Researcher: What surface of the target does the binder cover?

Modeller: Mostly a stretch of strands and adjoining loops on a GNAT family acetyltransferase from Bacillaceae. All structures and binding effects here are inferred by computation, not observed.

Researcher: The target sequence is: MNVEKWYKGDDLQEIIQMIRETICDDDCSPYSEKQREAWAAGFLDTQGLCERLKKSSTWVVRENGRVIGLGSLYKDVVDLLYVHKYSRRRGVASLLLHKLMEEAVQQRRCLLTTEASFPAVPFFESHGFAAVAEQTKVVRGISIKNVQMCKEWHNEDDPRVKNSIKN

The starting binder, a 67-residue minibinder, is: MSRKEIFKEAARELKKLLKEAFDNDKIFDVRKFRNQFPSVPKKEIRALIVFFYIAFRNGEKFPSLLA

Backbone model:
């Protein structure tokens, strides 16, 4: 089980299928079937997803040649973080998030933000993110709520960060 | 100036400065900003920063969002 850099030209259909299965086949989800279908429909555009991943620092986790997780960092935003439903509770999400946080440090970031689904909030909190606000997005005519979250670095060796955003 | 008017001015200025930093991939100096608007609580400034960064990312077009 390895974290690998995603490159332009890698097979996106496997990634799309993993994301859609993760969203739609979650019988414990607090989101309705209609909400999950609207959310997942946004990933049907292969070219749009490719451009989104290309603009980001994008990483995958593979097991037995199969993609079981995806994470992407776009500037100060954890943009995507998905783990295959059958691979949950095996540390895949933590591996991906740690890689994205390492990337953020290398890019001299001092704040990360994300939009977290309700089930993901405890995961992000366990990694030092704090909830900031609940928001409602309209996706394909369907209202979907999520949580805006952030994590900031307290780094005494980085003068741009001292006493700035931490609470 | 009323507290509401001060907050509106702070939000306007913050959006402008954050957009410049975001587009140019630069670190935003929140301490300097806070000193300019000392009557705005720190947690409200943080919430605006998070809101604007997420909004700037979401405002960038991806072809899939138009299908």
């Amino acid at each position: 089980m390895n974290v690998e850099k995603w490159y332009k030209g890698d097979d996106l259909q496997e990634i799309i299928q993993m994301i859609r299965e993760t969203i739609c086949d979650d019988d414990c989800s607090p989101y309705s079937e209609k909400q999950r279908e609207a959310w997942a429909a946004g990933f049907l555009d292969t070219q749009g997803l490719c451009e989104r991943l290309k603009k980001s620092s994008t990483w995958v986790v593979r097991e037995n040649g199969r993609v079981i997780g995806l994470g992407s960092l776009y500037k100060d935003v954890v943009d995507l973080l998905y783990v295959h439903k059958y691979s949950r509770r095996r540390g895949v999400a933590s591996l991906l998030l740690h890689k994205l946080m390492e990337e953020a440090v290398q890019q001299r970031r001092c704040l990360l933000t994300t939009e977290a689904s309700f089930p993901a909030v405890p995961f992000f909190e366990s990694h030092g993110f704090a909830a900031v606000a609940e928001q409602t997005k309209v996706v394909r005519g369907i209202s979907i709520k999520n949580v805006q979250m952030c994590k900031e670095w307290h780094n005494e060796d980085d003068p741009r960060v001292k006493n700035s955003i931490k609470n | 100036m009323s507290r509401k008017e001060i907050f509106k001015e702070a939000a306007r200025e913050l959006k402008k400065l954050l957009k410049e930093a975001f587009d140019n991939d630069k670190i935003f100096d929140v301490r300097k900003f806070r000193n300019q608007f000392p009557s705005v609580p720190k947690k409200e400034i943080r919430a605006l920063i998070v809101f604007f960064y997420i909004a700037f990312r979401n405002g960038e077009k991806f072809p899939s969002l138009l299908a």

In the binder's third helix, Ile54 rests against the target's Glu115 and Gln148. How would threonine in its place fare?

Modeller: Likely on par, so the starting design remains the running best. Threonine hydrogen-bonds to Gln148, but the binder shifts and its Val50 loses the target's Thr113 and Cys150. Gains and losses may cancel.

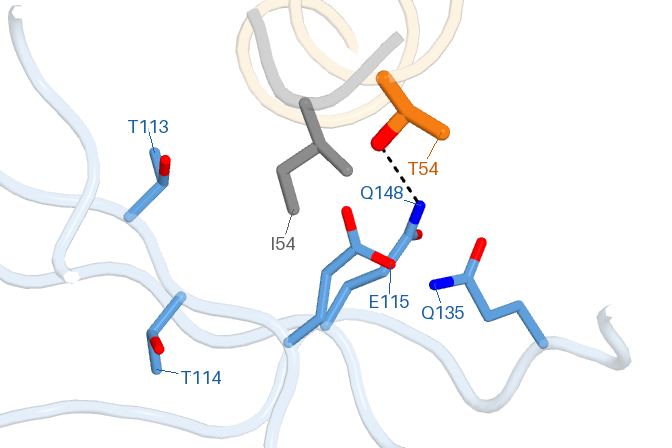
Threonine in place of Ile54, near the target's Glu115 and Gln148, with the old side chain gray, the new one orange and target residues blue. Only one of the repeated predictions is pictured each time, with dashes for its possible hydrogen bonds; a bond that most other predictions lack is treated as absent in the text.

Researcher: The next step puts leucine in place of Ile54, glutamine in place of Arg31 and leucine in place of Lys61. The latter two old residues have no steady target contact. How would the interaction change?

Modeller: It is predicted to strengthen, making this the running best. The binder shifts, and Leu54 reaches the target's Val77, Thr113 and Thr114 as well as Glu115 and Gln148. Gln31 only grazes the target, and Leu61 has no steady partner. Broader packing may help, but no edit can take sole credit.

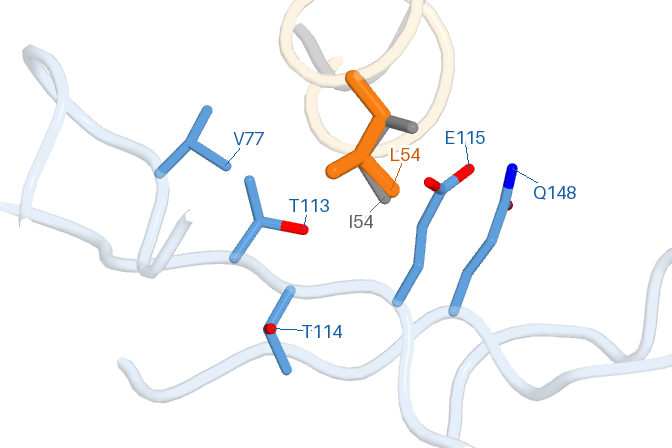
Leucine in place of Ile54, with the target's Val77, Thr113, Thr114, Glu115 and Gln148.

Researcher: Phe22, in the binder's first helix, lies against the target's Tyr74 and Lys75, with a backbone hydrogen bond to Lys75. Is a variant with valine there tighter or looser?

Modeller: Far looser, by prediction, with no reliable placement on the target. Valine probably cannot fill the space the ring occupies.

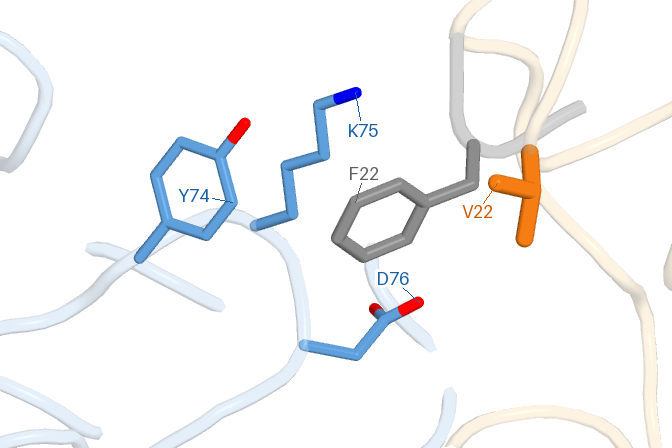
Valine in place of Phe22, by the target's Tyr74, Lys75 and Asp76.

Researcher: Take phenylalanine in place of Arg46, aspartate in place of Arg57 and glycine in place of Ala67. On the target, Arg46 forms a salt bridge with Glu152, Arg57 pairs with Asp79 and Glu115, and Ala67 brushes Arg88. Is the binder less effective?

Modeller: Yes, predicted to be much less so, and its position becomes uncertain. Aspartate would face two acidic groups, a plausible source of repulsion, though the edits are not separated.

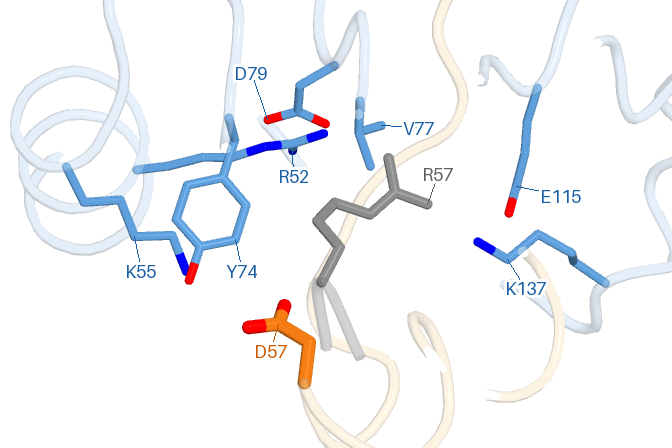
Aspartate in place of Arg57, with target residues including Asp79 and Glu115.

Researcher: How would leucine in place of Phe22 fare, at the contact with the target's Tyr74 and Lys75?

Modeller: Likely far worse than the running best, again without a dependable binding arrangement. Leucine is larger than valine and still hydrophobic, which suggests the site needs the ring's size or flat shape.

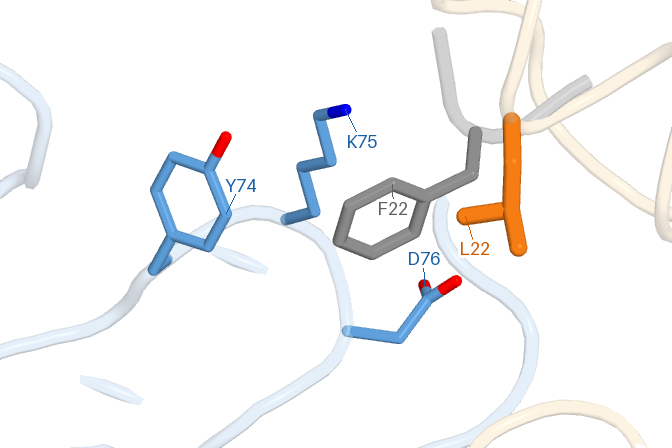
Leucine in place of Phe22, by the target's Tyr74, Lys75 and Asp76.

Researcher: Ser64, in the binder's tail, skims the target's Asp79, Leu80 and Glu115. What would glutamate in its place do?

Modeller: It is expected to strengthen binding, and it is carried forward. Glu64 has no steady contact, but the binder shifts and its Glu60 gains hydrogen bonds to the target's Tyr74 and the backbone at Lys55. The benefit seems indirect, perhaps from moving the tail off an acidic patch.

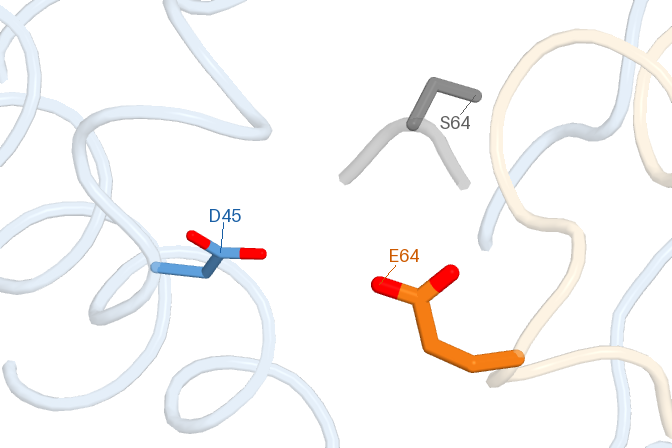
Glutamate in place of Ser64, with the target's Asp45 and the old binder laid onto the new pose.

Researcher: Val30, in the binder's second helix, just reaches the target's Glu152. Tighter or looser with threonine in its place?

Modeller: Tighter, as modelled, giving a new running best. Threonine adds a hydroxyl that could suit an acidic neighbour, but it too only grazes Glu152, so the contacts leave the gain unexplained.

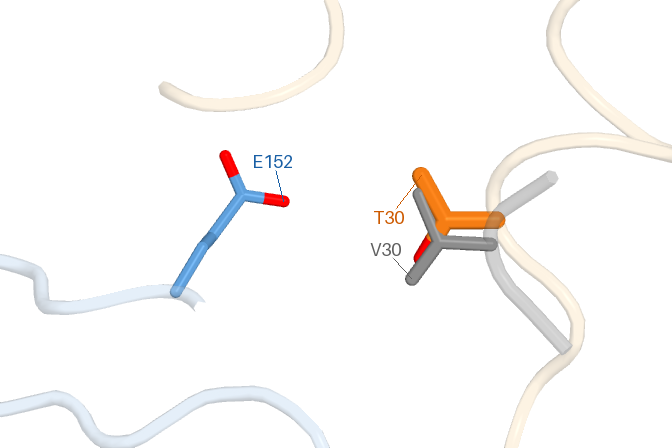
Threonine in place of Val30, near the target's Glu152.

Researcher: Consider asparagine in place of Leu54, glutamine in place of Glu60 and tryptophan in place of Phe62. On the target, Leu54 covers the patch around Glu115, Glu60 bonds to Lys55, Tyr74 and Lys75, and Phe62 leans on Arg52. Is binding less effective?

Modeller: No, it is predicted to be about equal, and the running best stays. Asn54 hydrogen-bonds to the target's Thr113, Gln60 trades a salt bridge with Lys75 for a hydrogen bond, and Trp62 settles on Gly48. New polar contacts may offset lost packing.

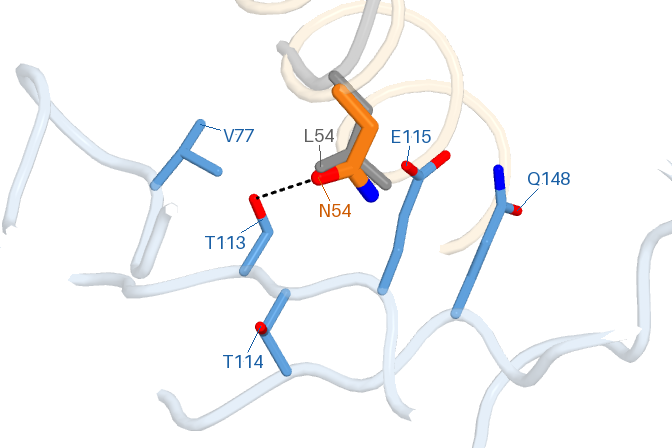
Asparagine in place of Leu54, with the target's Val77, Thr113, Thr114, Glu115 and Gln148.

Researcher: How would glycine in place of Phe62 fare, removing the tail's ring from the target's Arg52?

Modeller: Likely on par, so it is not kept. The contact disappears, suggesting that this ring contributes little.

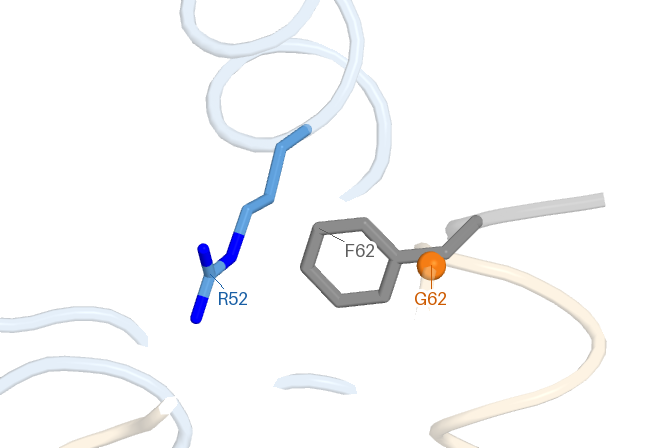
Glycine in place of Phe62, near the target's Arg52.

Researcher: Another step has tyrosine in place of Asp25, threonine in place of Leu54 and glutamine in place of Leu61. On the target, loop residue Asp25 pairs with Arg109, Leu54 sits by Glu115, and Leu61 now meets Arg52, Lys55 and Tyr74. How would the interaction change?

Modeller: It is predicted to weaken greatly, leaving no convincing complex. Threonine at 54 is tolerated in the starting design, so suspicion leans toward the lost salt bridge or the change at 61.

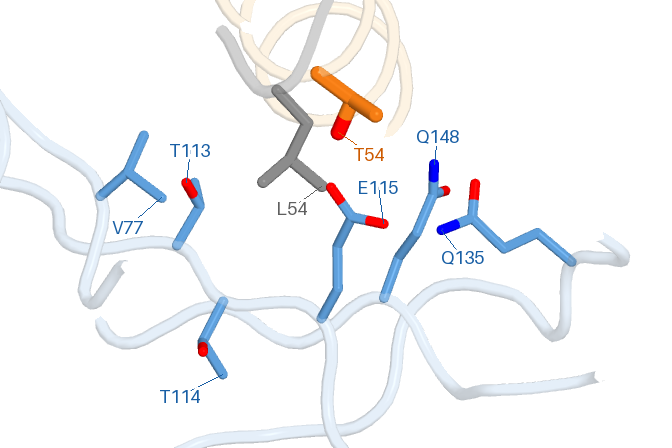
Threonine in place of Leu54, with target residues including Thr113, Glu115 and Gln148.

Researcher: Arg46, in the binder's third helix, touches the target's Cys150 and pairs with Glu152. Tighter or looser with tyrosine in its place?

Modeller: Neither; computed affinity roughly matches the running best, which stays. Tyrosine hydrogen-bonds to Glu152 and lies against the target's Leu111, while the binder's Arg34 loses its own salt bridge to Glu152. A positive charge at 46 appears optional.

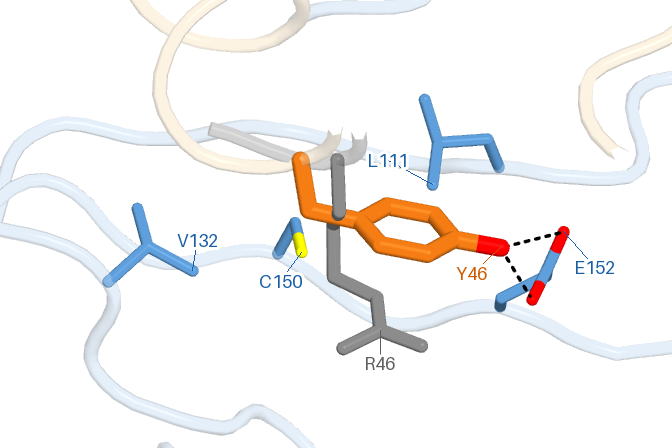
Tyrosine in place of Arg46, with the target's Leu111, Val132, Cys150 and Glu152.

Researcher: What about proline in place of Asp23, asparagine in place of Asp25 and asparagine in place of Arg57? On the target, Asp23 brushes Lys75, Asp25 pairs with Arg109, and Arg57 with Asp79 and Glu115. Is the binder less effective?

Modeller: Yes, far less in the prediction, which finds no trustworthy fit. Both asparagines remove salt bridges, and proline may distort the first helix. Any of these could be responsible.

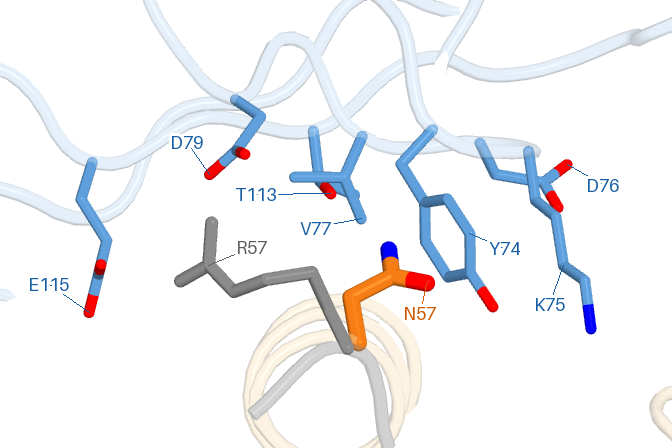
Asparagine in place of Arg57, laid onto the earlier design's pose, with target residues including Tyr74, Asp79 and Glu115.

Researcher: Arg34, in the binder's second helix, forms a salt bridge with the target's Glu152. How would tyrosine in its place fare?

Modeller: Likely better, and it becomes the running best. Tyrosine both rests on Glu152 and hydrogen-bonds to it. The binder's Thr30 now bonds to Glu152 too, and its Tyr53 to the target's Asp76. With the binder's Arg46 already supplying a positive charge, a ring with a hydroxyl may add more than a second arginine.

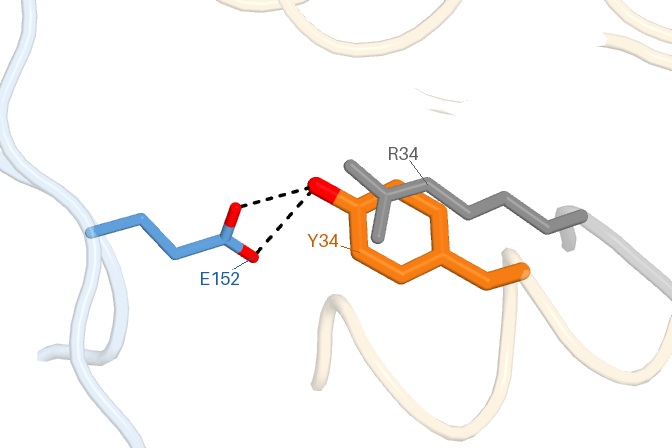
Tyrosine in place of Arg34, beside the target's Glu152.

Researcher: Now take valine in place of Thr30, glutamate in place of Gln31 and serine in place of Glu64. On the target, Thr30 touches Cys110 and bonds to Glu152, Gln31 grazes Glu152 and His154, and Glu64 has no steady partner. What happens to the interaction?

Modeller: It is expected to weaken sharply. Val30 loses the hydrogen bond, and Glu31 bonds to His154 but brings negative charge near Glu152. Ser64 skims the target's Glu115, and the binder shifts, loosening its Tyr53 contacts. Undoing two favorable edits and adding repulsion could all contribute.

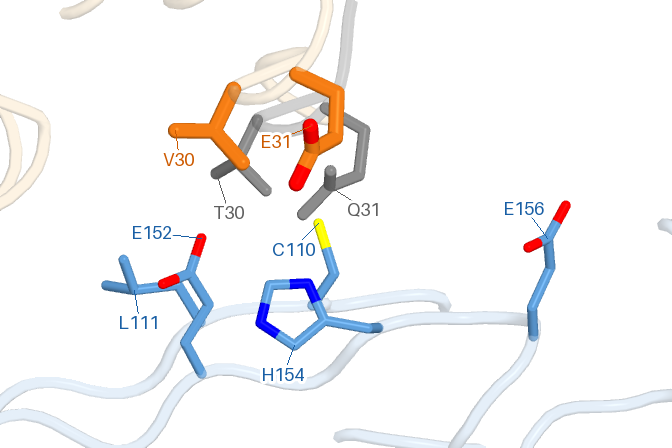
Glutamate in place of Gln31 and valine in place of Thr30, with target residues including Cys110, Glu152 and His154.

Researcher: Leu66, in the binder's tail, has no steady target contact. Tighter or looser with glycine in its place?

Modeller: Neither, by prediction, so leucine stays. Glycine finds no partner either, consistent with a position outside the interface.

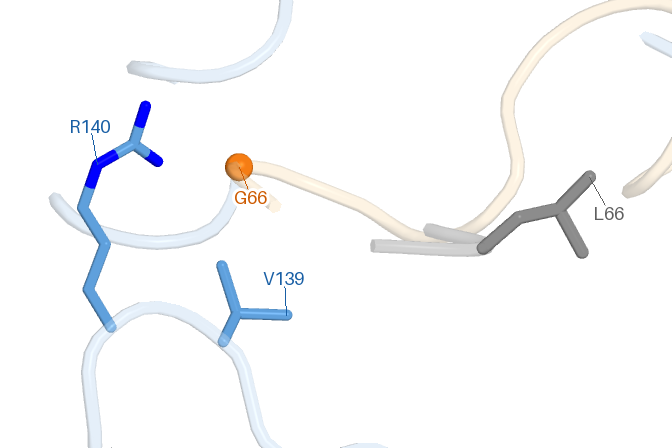
Glycine in place of Leu66, with the target's Val139 and Arg140 and the old binder laid onto the new pose.

Researcher: Tyr53, in the binder's third helix, spans the target's Asp76, Leu111 and Thr113 and hydrogen-bonds to Asp76. Does lysine in its place make the binder less effective?

Modeller: Yes, predicted binding is weaker, and the edit is dropped. Lysine forms a salt bridge with Asp76 but leaves Leu111 and Thr113. The charge pair apparently cannot replace the ring's packing.

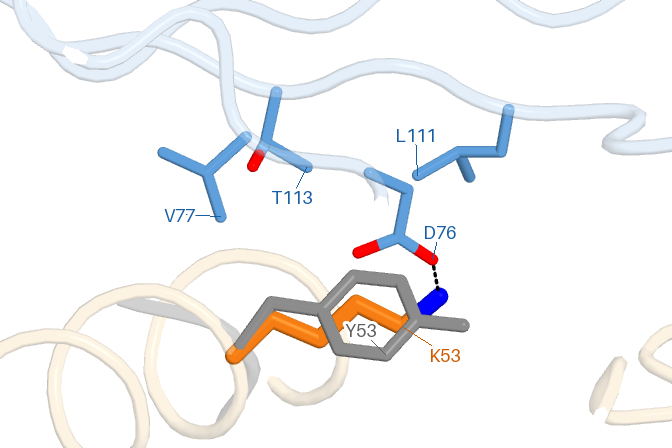
Lysine in place of Tyr53, with the target's Asp76, Val77, Leu111 and Thr113.

Researcher: Which design is best overall?

Modeller: The one carrying Thr30, Gln31, Tyr34, Leu54, Leu61 and Glu64. It has a confidently modelled interface and is predicted to bind far better than the start.

Its sequence is: MSRKEIFKEAARELKKLLKEAFDNDKIFDTQKFYNQFPSVPKKEIRALIVFFYLAFRNGELFPELLA

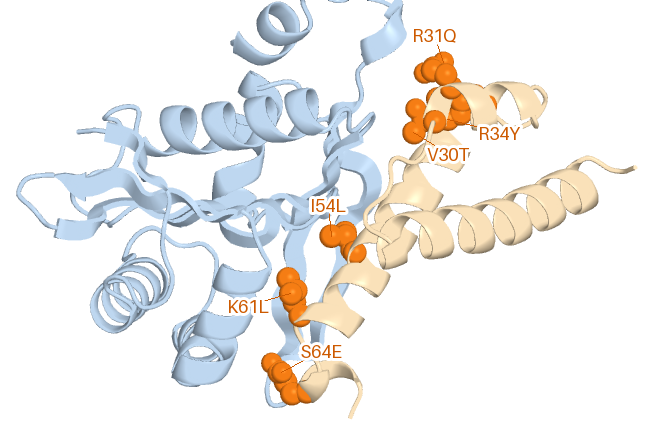
The final complex, with the target pale blue, the binder pale orange and side chains that differ from the start as orange spheres.

Researcher: What does this target want from a binder?

Modeller: The predictions favor aromatic rings at two binder positions: phenylalanine at 22 against the target's Tyr74 and Lys75, and tyrosine at 53 across Asp76, Leu111 and Thr113. Around the target's Glu152 they favor hydrogen-bond donors: threonine at 30, tyrosine at 34, and arginine or tyrosine at 46. Glutamate at 64 seems to help indirectly. Leucine suits 54, though polar residues can be tolerated there, and the side chains at 62 and 66 matter little.

They also favor keeping the binder's Asp25 opposite the target's Arg109, and its Arg57 opposite Asp79 and Glu115, although that evidence comes only from combined edits. They argue against smaller aliphatic residues at 22, against trading the ring at 53 for a positive charge and, more tentatively, against acidic side chains at 31 or 57, where the target is already negative.